Designing a minibinder for a Halorhabdus DUF4382 protein

How can a small protein grip a surface of β-strands where acidic side chains lie among small hydrophobic ones? Polar groups that give up water need new partners, while nonpolar patches need a close fit. The DUF4382 domain-containing protein from Halorhabdus poses this problem for an 86-residue minibinder.

Target sequence: MGSNTDPTRRTVLGTVGTGALVLVSGCGMLGRGTVTAQYMIEPVDGGGSLSDSEVDINGGSHAVDEFELEETTEIRYTVGVLSGPSIDAFLVEADNLDAIEAGEGFTAIDGSITLDAEVANVDGVELEAGSYALVIDNGDVEPENA

Starting binder: RRRRRRRRRQQLNFQFQVFNDGDISEFIRFISRDDNDDETREFKEAIQELQQRKDKLDPDTYRRRLTRLIIKYIRYLFRQRRRRRQ

The two are predicted to dock like this:
């Protein structure tokens, strides 16, 4: 089991673009560095977190954390960069994930978008019942409504 | 006659990039400005102690610990504010 040090472990099956940062590295001028970020998603009114995790995200990639809501819920999320560059973060309806993975245009949920942050907290996004995701982006994608 | 501040959910939205110790101190003072309880005091003391050790830590360790402290405190604020709404 790969330990938490392998950035491509997040979706070994090659879900995102730059799987190996393998950055060829010789000098670090070649690309954006890997981010390690801690994040949490939870209902404002309690009931326990929907997610509370730490991820590594290669430069030119993003991470996705999907969750389901059975009723209208106010959601908050927090993201903090533990190492690496600042990130973008936002919520999307799950319908947008195929477009995100295909490099196509997509819309993030209004009031959920954080750009270029080391620490961000977004509080009180009201979502109807449905399927959603938090996207944490390291230089890969940008919603059309940003 | 108007009631001042009926307790209703107070949103806490922010984002920032860490620039220097002065900016961090201002940010910490901002996010904790409405709270004087023991947890808030401990958080501020932990931040101060971390900042005093900054030169003894490598930059990545310092940043990681700082971010973890801030996120831990944000989680506490949400739990505390949820209880106040009850």
């Amino acid at each position: 089991m790969g330990s938490n040090t392998d950035p491509t472990r997040r979706t070994v099956l090659g879900t995102v673009g730059t799987g190996a940062l393998v950055l060829v590295s010789g000098c670090g001028m070649l690309g954006r560095g890997t981010v390690t970020a801690q994040y949490m998603i939870e209902p404002v009114d309690g009931g326990g977190s929907l997610s509370d995790s730490e991820v590594d995200i290669n430069g030119g990639s993003h991470a996705v954390d999907e969750f389901e809501l059975e009723e209208t819920t106010e959601i908050r999320y927090t993201v903090g960069v533990l190492s690496g560059p600042s990130i973008d973060a936002f919520l999307v309806e799950a319908d947008n994930l195929d477009a995100i993975e295909a490099g196509e245009g997509f819309t993030a949920i209004d009031g959920s978008i954080t750009l270029d942050a080391e620490v961000a907290n977004v509080d009180g996004v009201e979502l109807e019942a449905g399927s959603y995701a938090l996207v944490i982006d390291n230089g890969d994608v940008e919603p059309e409504n940003a | 006659r108007r009631r001042r501040r009926r307790r209703r959910r107070q949103q806490l939205n922010f984002q920032f990039q860490v620039f220097n110790d002065g900016d961090i101190s201002e940010f910490i003072r901002f996010i904790s400005r409405d709270d004087n309880d023991d947890e808030t005091r401990e958080f501020k003391e932990a931040i101060q102690e971390l900042q005093q050790r900054k030169d003894k830590l490598d930059p990545d360790t310092y940043r990681r610990r700082l971010t973890r402290l801030i996120i831990k405190y944000i989680r506490y604020l949400f739990r505390q504010r949820r209880r106040r709404r009850q």

All structures and effects described here come from computational prediction and assessment of the interface, not from measurement. Initially, the binder's first strand pairs with target residues Glu118 to Asn121, and its third helix crosses the neighboring strands. Mutations always belong to the binder, and each design is built on, and compared with, the best design so far.

1. Binder Gln17 hydrogen-bonds to target Asp116, and both it and Val18 rest against target Glu118. What does p.Gln17Lys/p.Val18Ala do? Prediction: It is expected to enhance affinity, and both mutations are carried forward. The new residues make only glancing contacts, while binder Arg81 gains a salt bridge to target Asp123. Lysine may suit the acidic surroundings, though the local contacts do not explain the gain.

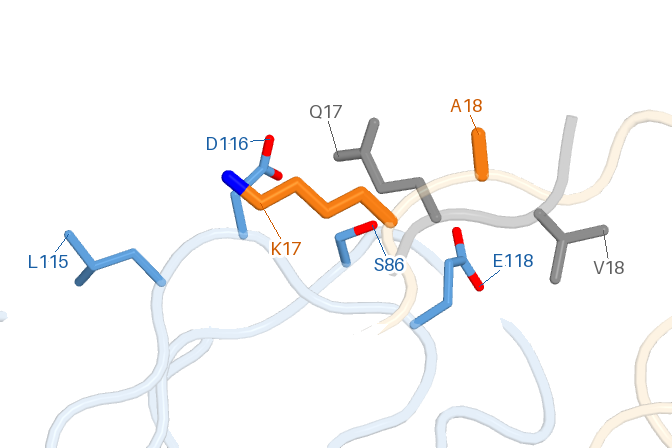
The p.Gln17Lys/p.Val18Ala site, with old side chains gray, new ones orange, and target Ser86, Leu115, Asp116 and Glu118 blue. Here and below, any dashes link polar atoms that lie close in one sampled model; the text counts only contacts that most of the models share.

2. Binder Arg9 pairs with target Glu74 and Asp123, Asn13 hydrogen-bonds to the latter's backbone, and Ile71 lies against target Gln38, Thr78 and Gly80. How does p.Arg9Glu/p.Asn13Asp/p.Ile71Gln fare? Prediction: It is predicted to impair binding severely. No reliable bound arrangement emerges. Added acids may repel the target, and glutamine may weaken hydrophobic packing.

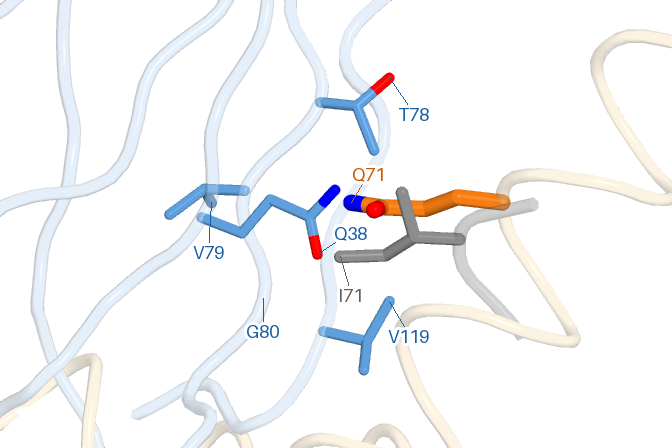
The p.Ile71Gln site, overlaid on the earlier pose, with target Gln38, Thr78 and Gly80.

3. What follows from p.Asn13Lys/p.Phe14Asp/p.Arg68Gln, whose original residues respectively contact target Asp123, pair backbones with Asn121 and form a salt bridge with Glu54? Prediction: The modelled interface deteriorates. All three interactions disappear, as do binder Leu12's backbone hydrogen bonds, suggesting that this end of the strand comes loose.

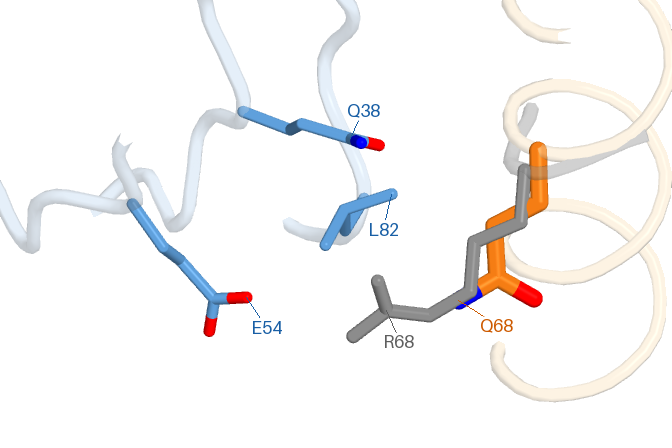
The p.Arg68Gln site beside target Gln38, Glu54 and Leu82.

4. Binder Phe16 pairs its backbone with target Glu118 and Val119, while Asn13 bonds to target Asp123. What is expected of p.Asn13Val/p.Phe16Lys? Prediction: It is expected to reduce affinity sharply. Lys16 preserves the pairing, but Val13 finds no lasting partner. Losing a polar anchor, an aromatic ring or both could be responsible.

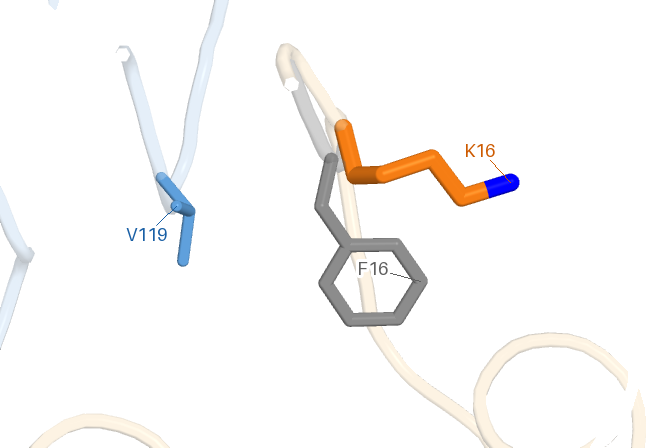
The p.Phe16Lys site beside target Val119.

5. Binder Leu12 bonds through its backbone to target Asn121 and Asp123, Phe16 pairs with the same strand, and Asp60 grazes target Leu82. Does p.Leu12Tyr/p.Phe16Tyr/p.Asp60Asn help or hurt? Prediction: It is expected to hurt. These contacts survive and Tyr16 meets target Val119, but binder Ile71 leaves target Thr78. The contacts offer no clear explanation.

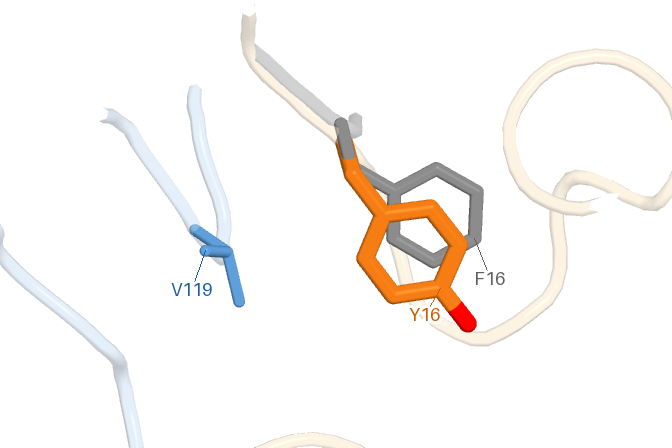
The p.Phe16Tyr site next to target Val119.

6. What happens with p.Arg9Ala/p.Asp60Gly/p.Ile74Val, where the old side chains respectively bridge to target Glu74 and Asp123, brush Leu82, and cover Thr78 and Asn121? Prediction: The mutations are predicted to be tolerated but are not kept. Ala9 and Gly60 have no stable contacts, and Val74 only skims the target. Arg9's salt bridges therefore seem dispensable.

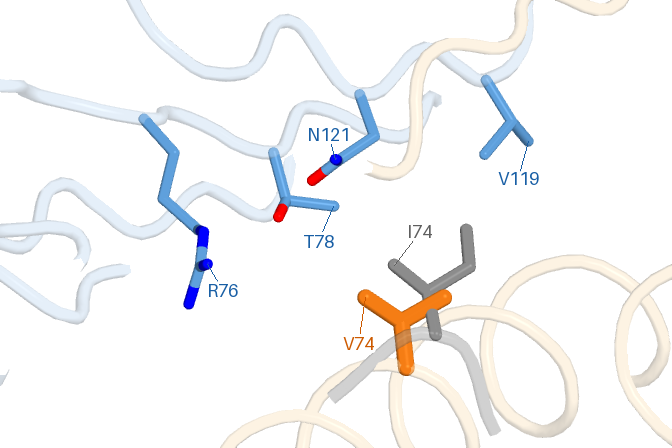
The p.Ile74Val site among target Arg76, Thr78, Val119 and Asn121.

7. On the binder's helix, Arg75 leans on target Met40 and pairs with Asp52; the binder's terminal Gln86 has no regular partner. What does p.Arg75Ala/p.Gln86Ile change? Prediction: Expected affinity stays about the same, and neither mutation is retained. Ala75 loses the salt bridge and Ile86 remains free. Perhaps that charge pair barely repays the cost of shedding water.

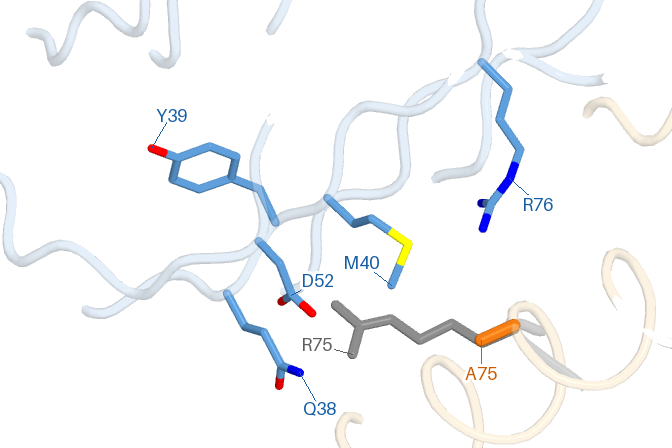
The p.Arg75Ala site with target Met40, Asp52 and Arg76.

8. Along the same helix, Ile74 touches target Thr78 and Asn121, Arg75 meets target Met40 and Asp52, and Phe78 rests on target Arg76 and Asp123. How does p.Ile74Gln/p.Arg75His/p.Phe78Asp fare? Prediction: It is predicted to be highly damaging. The binder cannot be placed with confidence. Since Arg75 appears replaceable, polarity at binder position 74 or charge at 78 is the likelier cause.

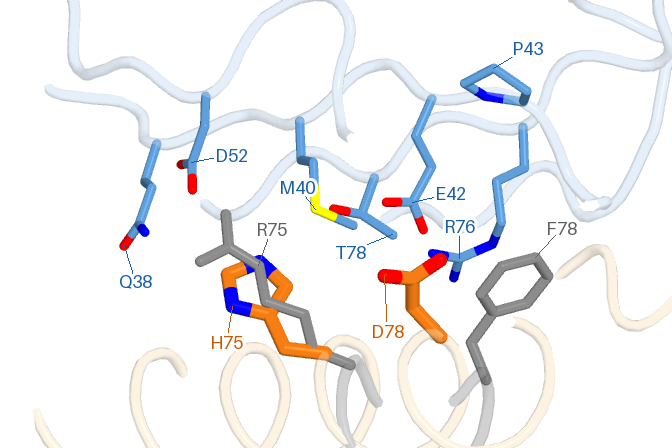
The p.Arg75His/p.Phe78Asp site facing target Met40, Asp52, Arg76 and Thr78.

9. Binder Phe16 pairs with target Glu118 and Val119, and Arg68 forms a salt bridge with target Glu54. What does p.Phe16Arg/p.Arg68Lys do? Prediction: It is predicted to impair binding. Arg16 retains the backbone bonds, while Lys68 cedes the salt bridge to binder Arg64. Side-chain shape may matter more here than extra positive charge.

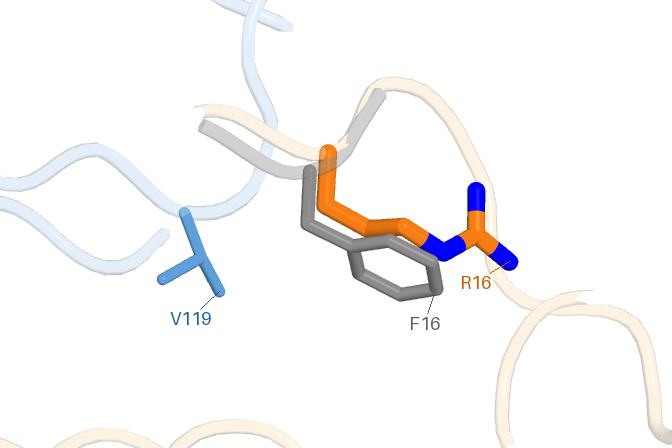
The p.Phe16Arg site near target Val119.

10. With binder Asn13 bonded to target Asp123 and Lys17 lightly touching the region around target Asp116, what follows from p.Asn13Arg/p.Lys17Glu? Prediction: The modelled interface deteriorates greatly. Arg13 bonds instead to the backbone of target Ile113, binder Leu12 loses its backbone bonds, and Glu17 sits near target Asp116. Loop displacement and charge repulsion may both contribute.

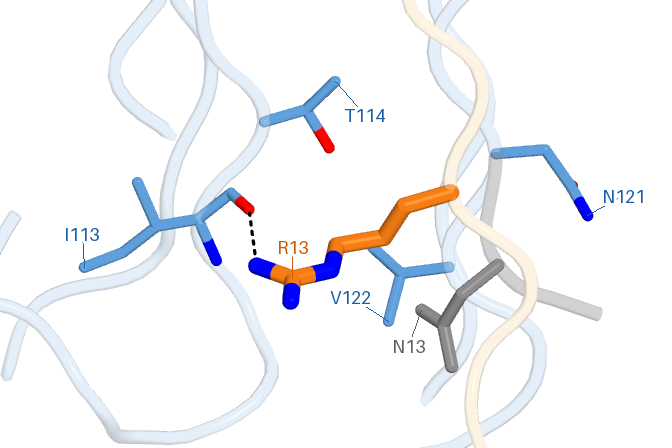
The p.Asn13Arg site, with the earlier binder overlaid on the new pose, near target Ile113, Thr114, Asn121 and Val122.

11. Binder Phe19 lies against target Glu118, Arg63 forms a salt bridge with that glutamate, and Phe78 contacts target Arg76 and Asp123. What is expected of p.Phe19Thr/p.Arg63Gln/p.Phe78Gln? Prediction: It is predicted to improve binding greatly and becomes the best design so far. Thr19 hydrogen-bonds to target Glu118 through both backbone and side chain. Gln63 settles against target Leu82 and Ser83, and Gln78 hydrogen-bonds to target Thr78 and Asn121. Neutral polar side chains probably satisfy groups that phenylalanine can only cover, although no single mutation can be credited.

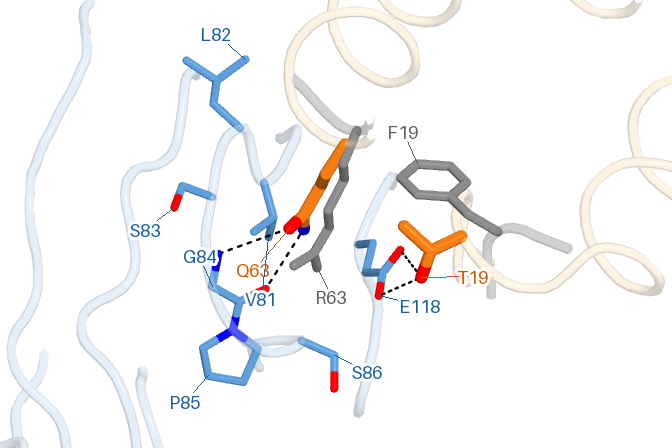
The p.Phe19Thr/p.Arg63Gln site with target Leu82, Ser83, Gly84 and Glu118.

12. Binder Arg64 now pairs backbones with target Leu82, Arg75 bridges to target Asp52, and Arg81 lacks a consistent partner. Does p.Arg64Trp/p.Arg75Asp/p.Arg81His matter? Prediction: The modelled interface is about as good as before, so the design is set aside. Trp64 keeps the backbone bond and adds target Thr36 and Ser83, while Asp75 loses the salt bridge. These effects may be small or may cancel.

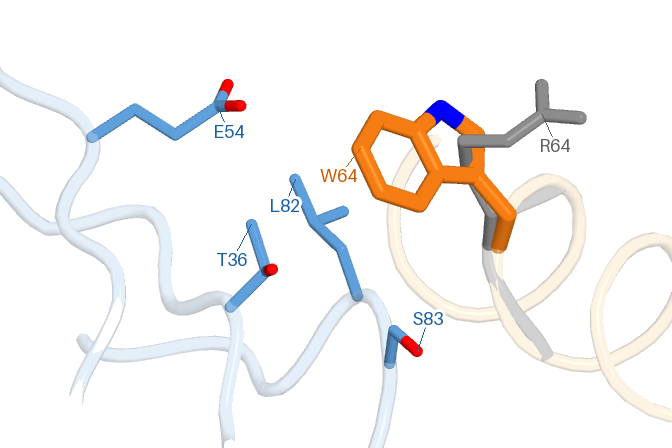
The p.Arg64Trp site among target Thr36, Glu54, Leu82 and Ser83.

13. Binder Asn13 and Gln15 hydrogen-bond to the target backbone at Asp123 and Leu115, and Asp60 skims target Leu82 and Ser83. How does p.Asn13Tyr/p.Gln15Val/p.Asp60Ser fare? Prediction: It is expected to reduce affinity. Tyr13 and Val15 both touch target Thr114, and Tyr13 also reaches target Val122, but this packing apparently cannot replace the lost hydrogen bonding.

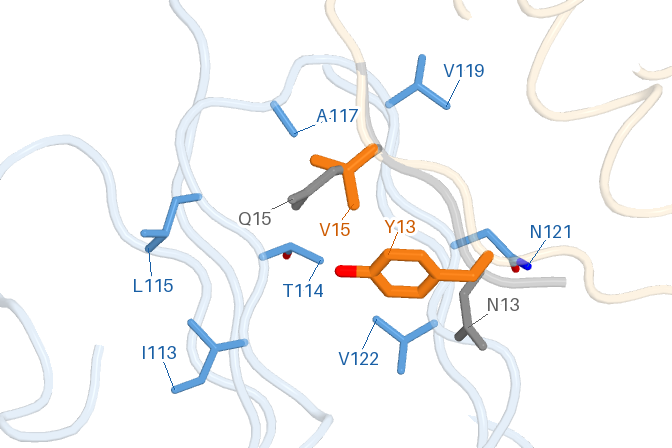
The p.Asn13Tyr/p.Gln15Val site beside target Thr114, Leu115 and Val122.

14. What does p.Gln11Glu/p.Leu12Val/p.Ile70Val do, when the original residues respectively touch target Asp123, hydrogen-bond to Asn121 and Asp123, and cover Val119? Prediction: It is predicted to be tolerated, without being adopted. Glu11 disengages, but Val12 keeps its backbone bond to target Asn121 and Val70 still reaches target Val119, which may suffice.

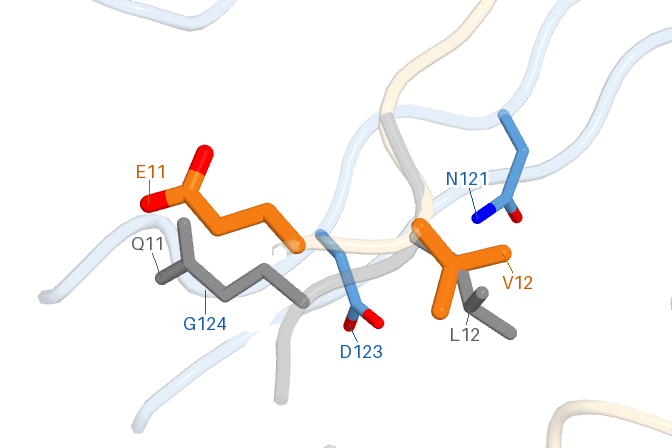
The p.Gln11Glu/p.Leu12Val site near target Asn121, Asp123 and Gly124.

15. Binder Phe14 pairs with target Asn121, Gln15 bonds to target Leu115, and Lys17 now forms a salt bridge with target Asp116. What follows from p.Phe14Val/p.Gln15Trp/p.Lys17His? Prediction: Predicted binding is essentially unchanged, and the best design so far stands. Val14 preserves backbone pairing, Trp15 lies on target Thr114 and Ala120, and His17 hydrogen-bonds to target Asp116. Each plausibly does enough of its predecessor's job.

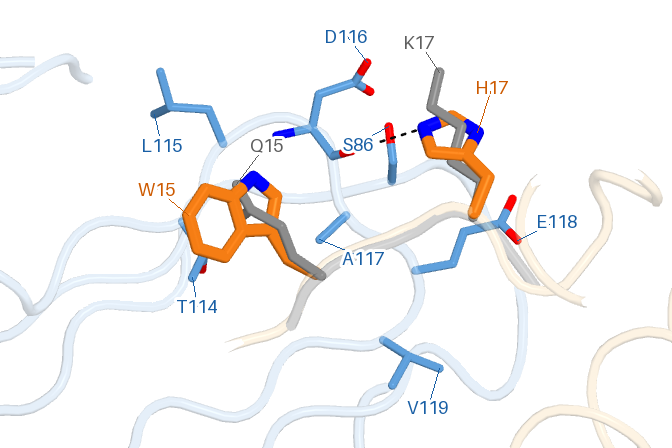
The p.Gln15Trp/p.Lys17His site with target Ser86, Thr114, Asp116 and Glu118.

16. Binder Gln10 grazes target Asp123, Thr19 bonds to target Glu118, and Gln63 contacts target Leu82 through Gly84. Does p.Gln10Val/p.Thr19His/p.Gln63His help or hurt? Prediction: It is expected to hurt badly. His19 maintains the hydrogen bonds, but His63 moves to target Val81, and binder Arg64 loses its backbone bond to target Leu82. The ring at position 63 may unseat this part of the helix.

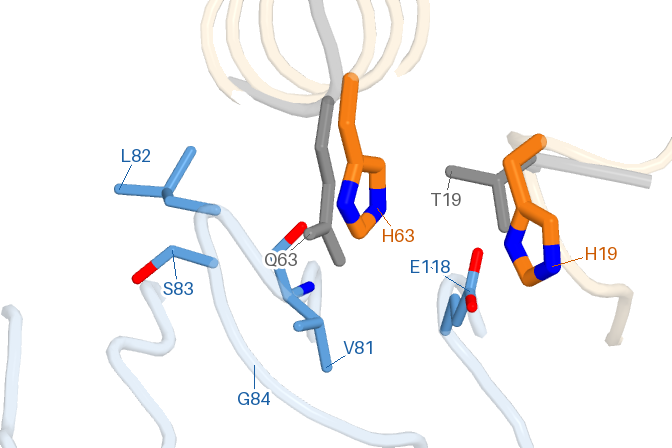
The p.Thr19His/p.Gln63His site facing target Val81, Leu82, Gly84 and Glu118.

17. Binder Gln10 and Gln11 both touch target Asp123, the former only faintly. What does p.Gln10Val/p.Gln11Arg change? Prediction: Little change in affinity is expected, and the pair is not kept. Arg11 gains a salt bridge to target Glu74, seemingly of little value. Tolerance of Val10 here points toward the histidines as the problem in design 16.

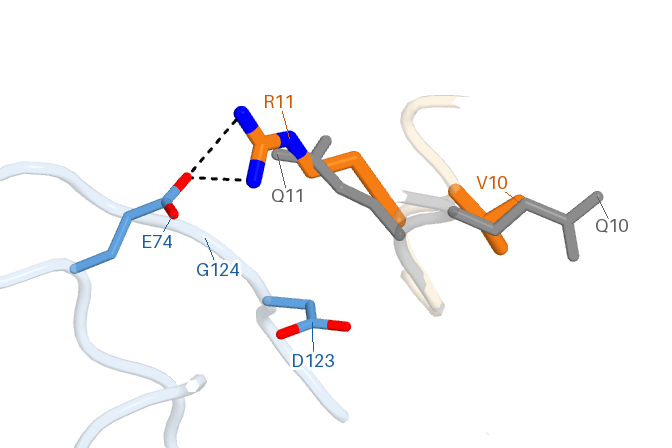
The p.Gln10Val/p.Gln11Arg site beside target Glu74, Asp123 and Gly124.

18. At opposite ends of the binder's strand, Asn13 bonds to target Asp123 and Lys17 engages target Asp116 and Glu118. How does p.Asn13Leu/p.Lys17Tyr fare? Prediction: It is predicted to be very damaging. The binder shifts, leaving Leu13 without a lasting contact and Tyr17 against target Thr114. Removing polar anchors from both ends probably lets the strand slip.

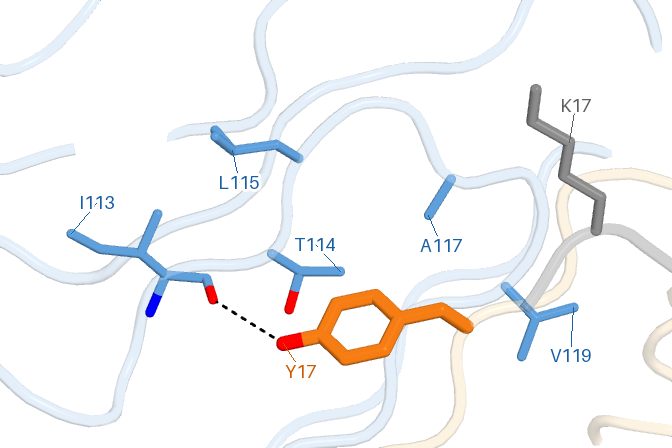
The p.Lys17Tyr site, with the earlier binder overlaid on the new pose, near target Ile113, Thr114 and Leu115.

19. Binder Phe16 rests on target Val119, Ala18 bonds through its backbone to target Glu118, and Arg81 has no fixed partner. What is expected of p.Phe16Tyr/p.Ala18Val/p.Arg81Tyr? Prediction: The modelled interface deteriorates sharply. Tyr16 keeps its backbone bonds but loses that packing, and Tyr81 merely brushes target Arg76. Val18 presses on target Glu118 while binder Lys17 and Thr19 cease to, suggesting that added bulk disturbs the loop's fit.

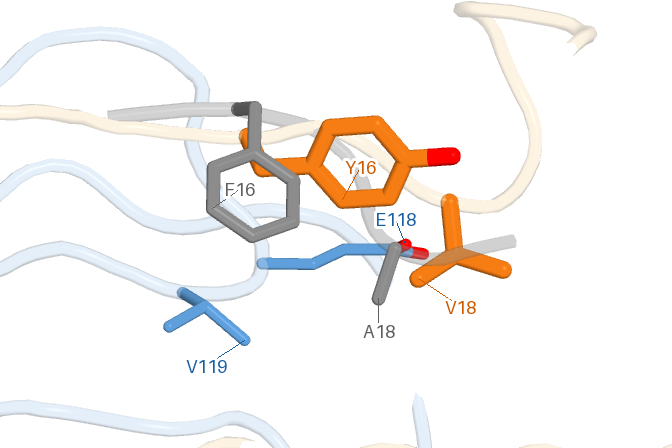
The p.Phe16Tyr/p.Ala18Val site next to target Glu118 and Val119.

The best design overall is design 11, which carries p.Gln17Lys/p.Val18Ala/p.Phe19Thr/p.Arg63Gln/p.Phe78Gln and is predicted to bind far better than the starting binder.

Final sequence: RRRRRRRRRQQLNFQFKATNDGDISEFIRFISRDDNDDETREFKEAIQELQQRKDKLDPDTYQRRLTRLIIKYIRYLQRQRRRRRQ

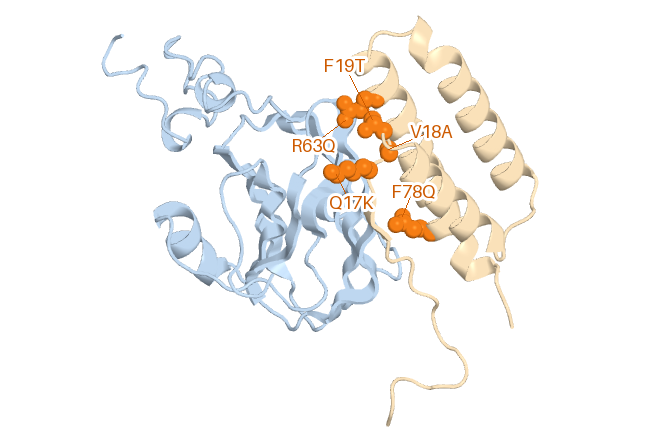
The whole final complex, with the target pale blue, the binder pale orange and side chains that differ from the start as orange spheres.

What does this target want from a binder? Because mutations come in groups, preferences at single positions are inferences. The predictions favor a binder strand whose backbone, at positions 12, 14 and 16, bonds along target Glu118 to Asp123. They favor asparagine at binder position 13 and phenylalanine at 16, since every design replacing either fares worse. In the following loop, they favor a hydrogen-bond donor such as lysine or histidine at 17, small alanine at 18 and threonine at 19, facing target Asp116 and Glu118.

On the binder's helix, the predictions favor neutral, hydrogen-bonding glutamines at 63 and 78. Between them, Thr67 bonds to the target backbone, Arg68 reaches target Glu54, and aliphatic side chains at 70, 71 and 74 supply packing. Salt bridges from binder positions 9, 11 and 75 appear optional. The combinations to avoid put acids at binder positions 13, 14, 17 or 78, glutamine in place of Ile71 or Ile74, or histidines at both 19 and 63.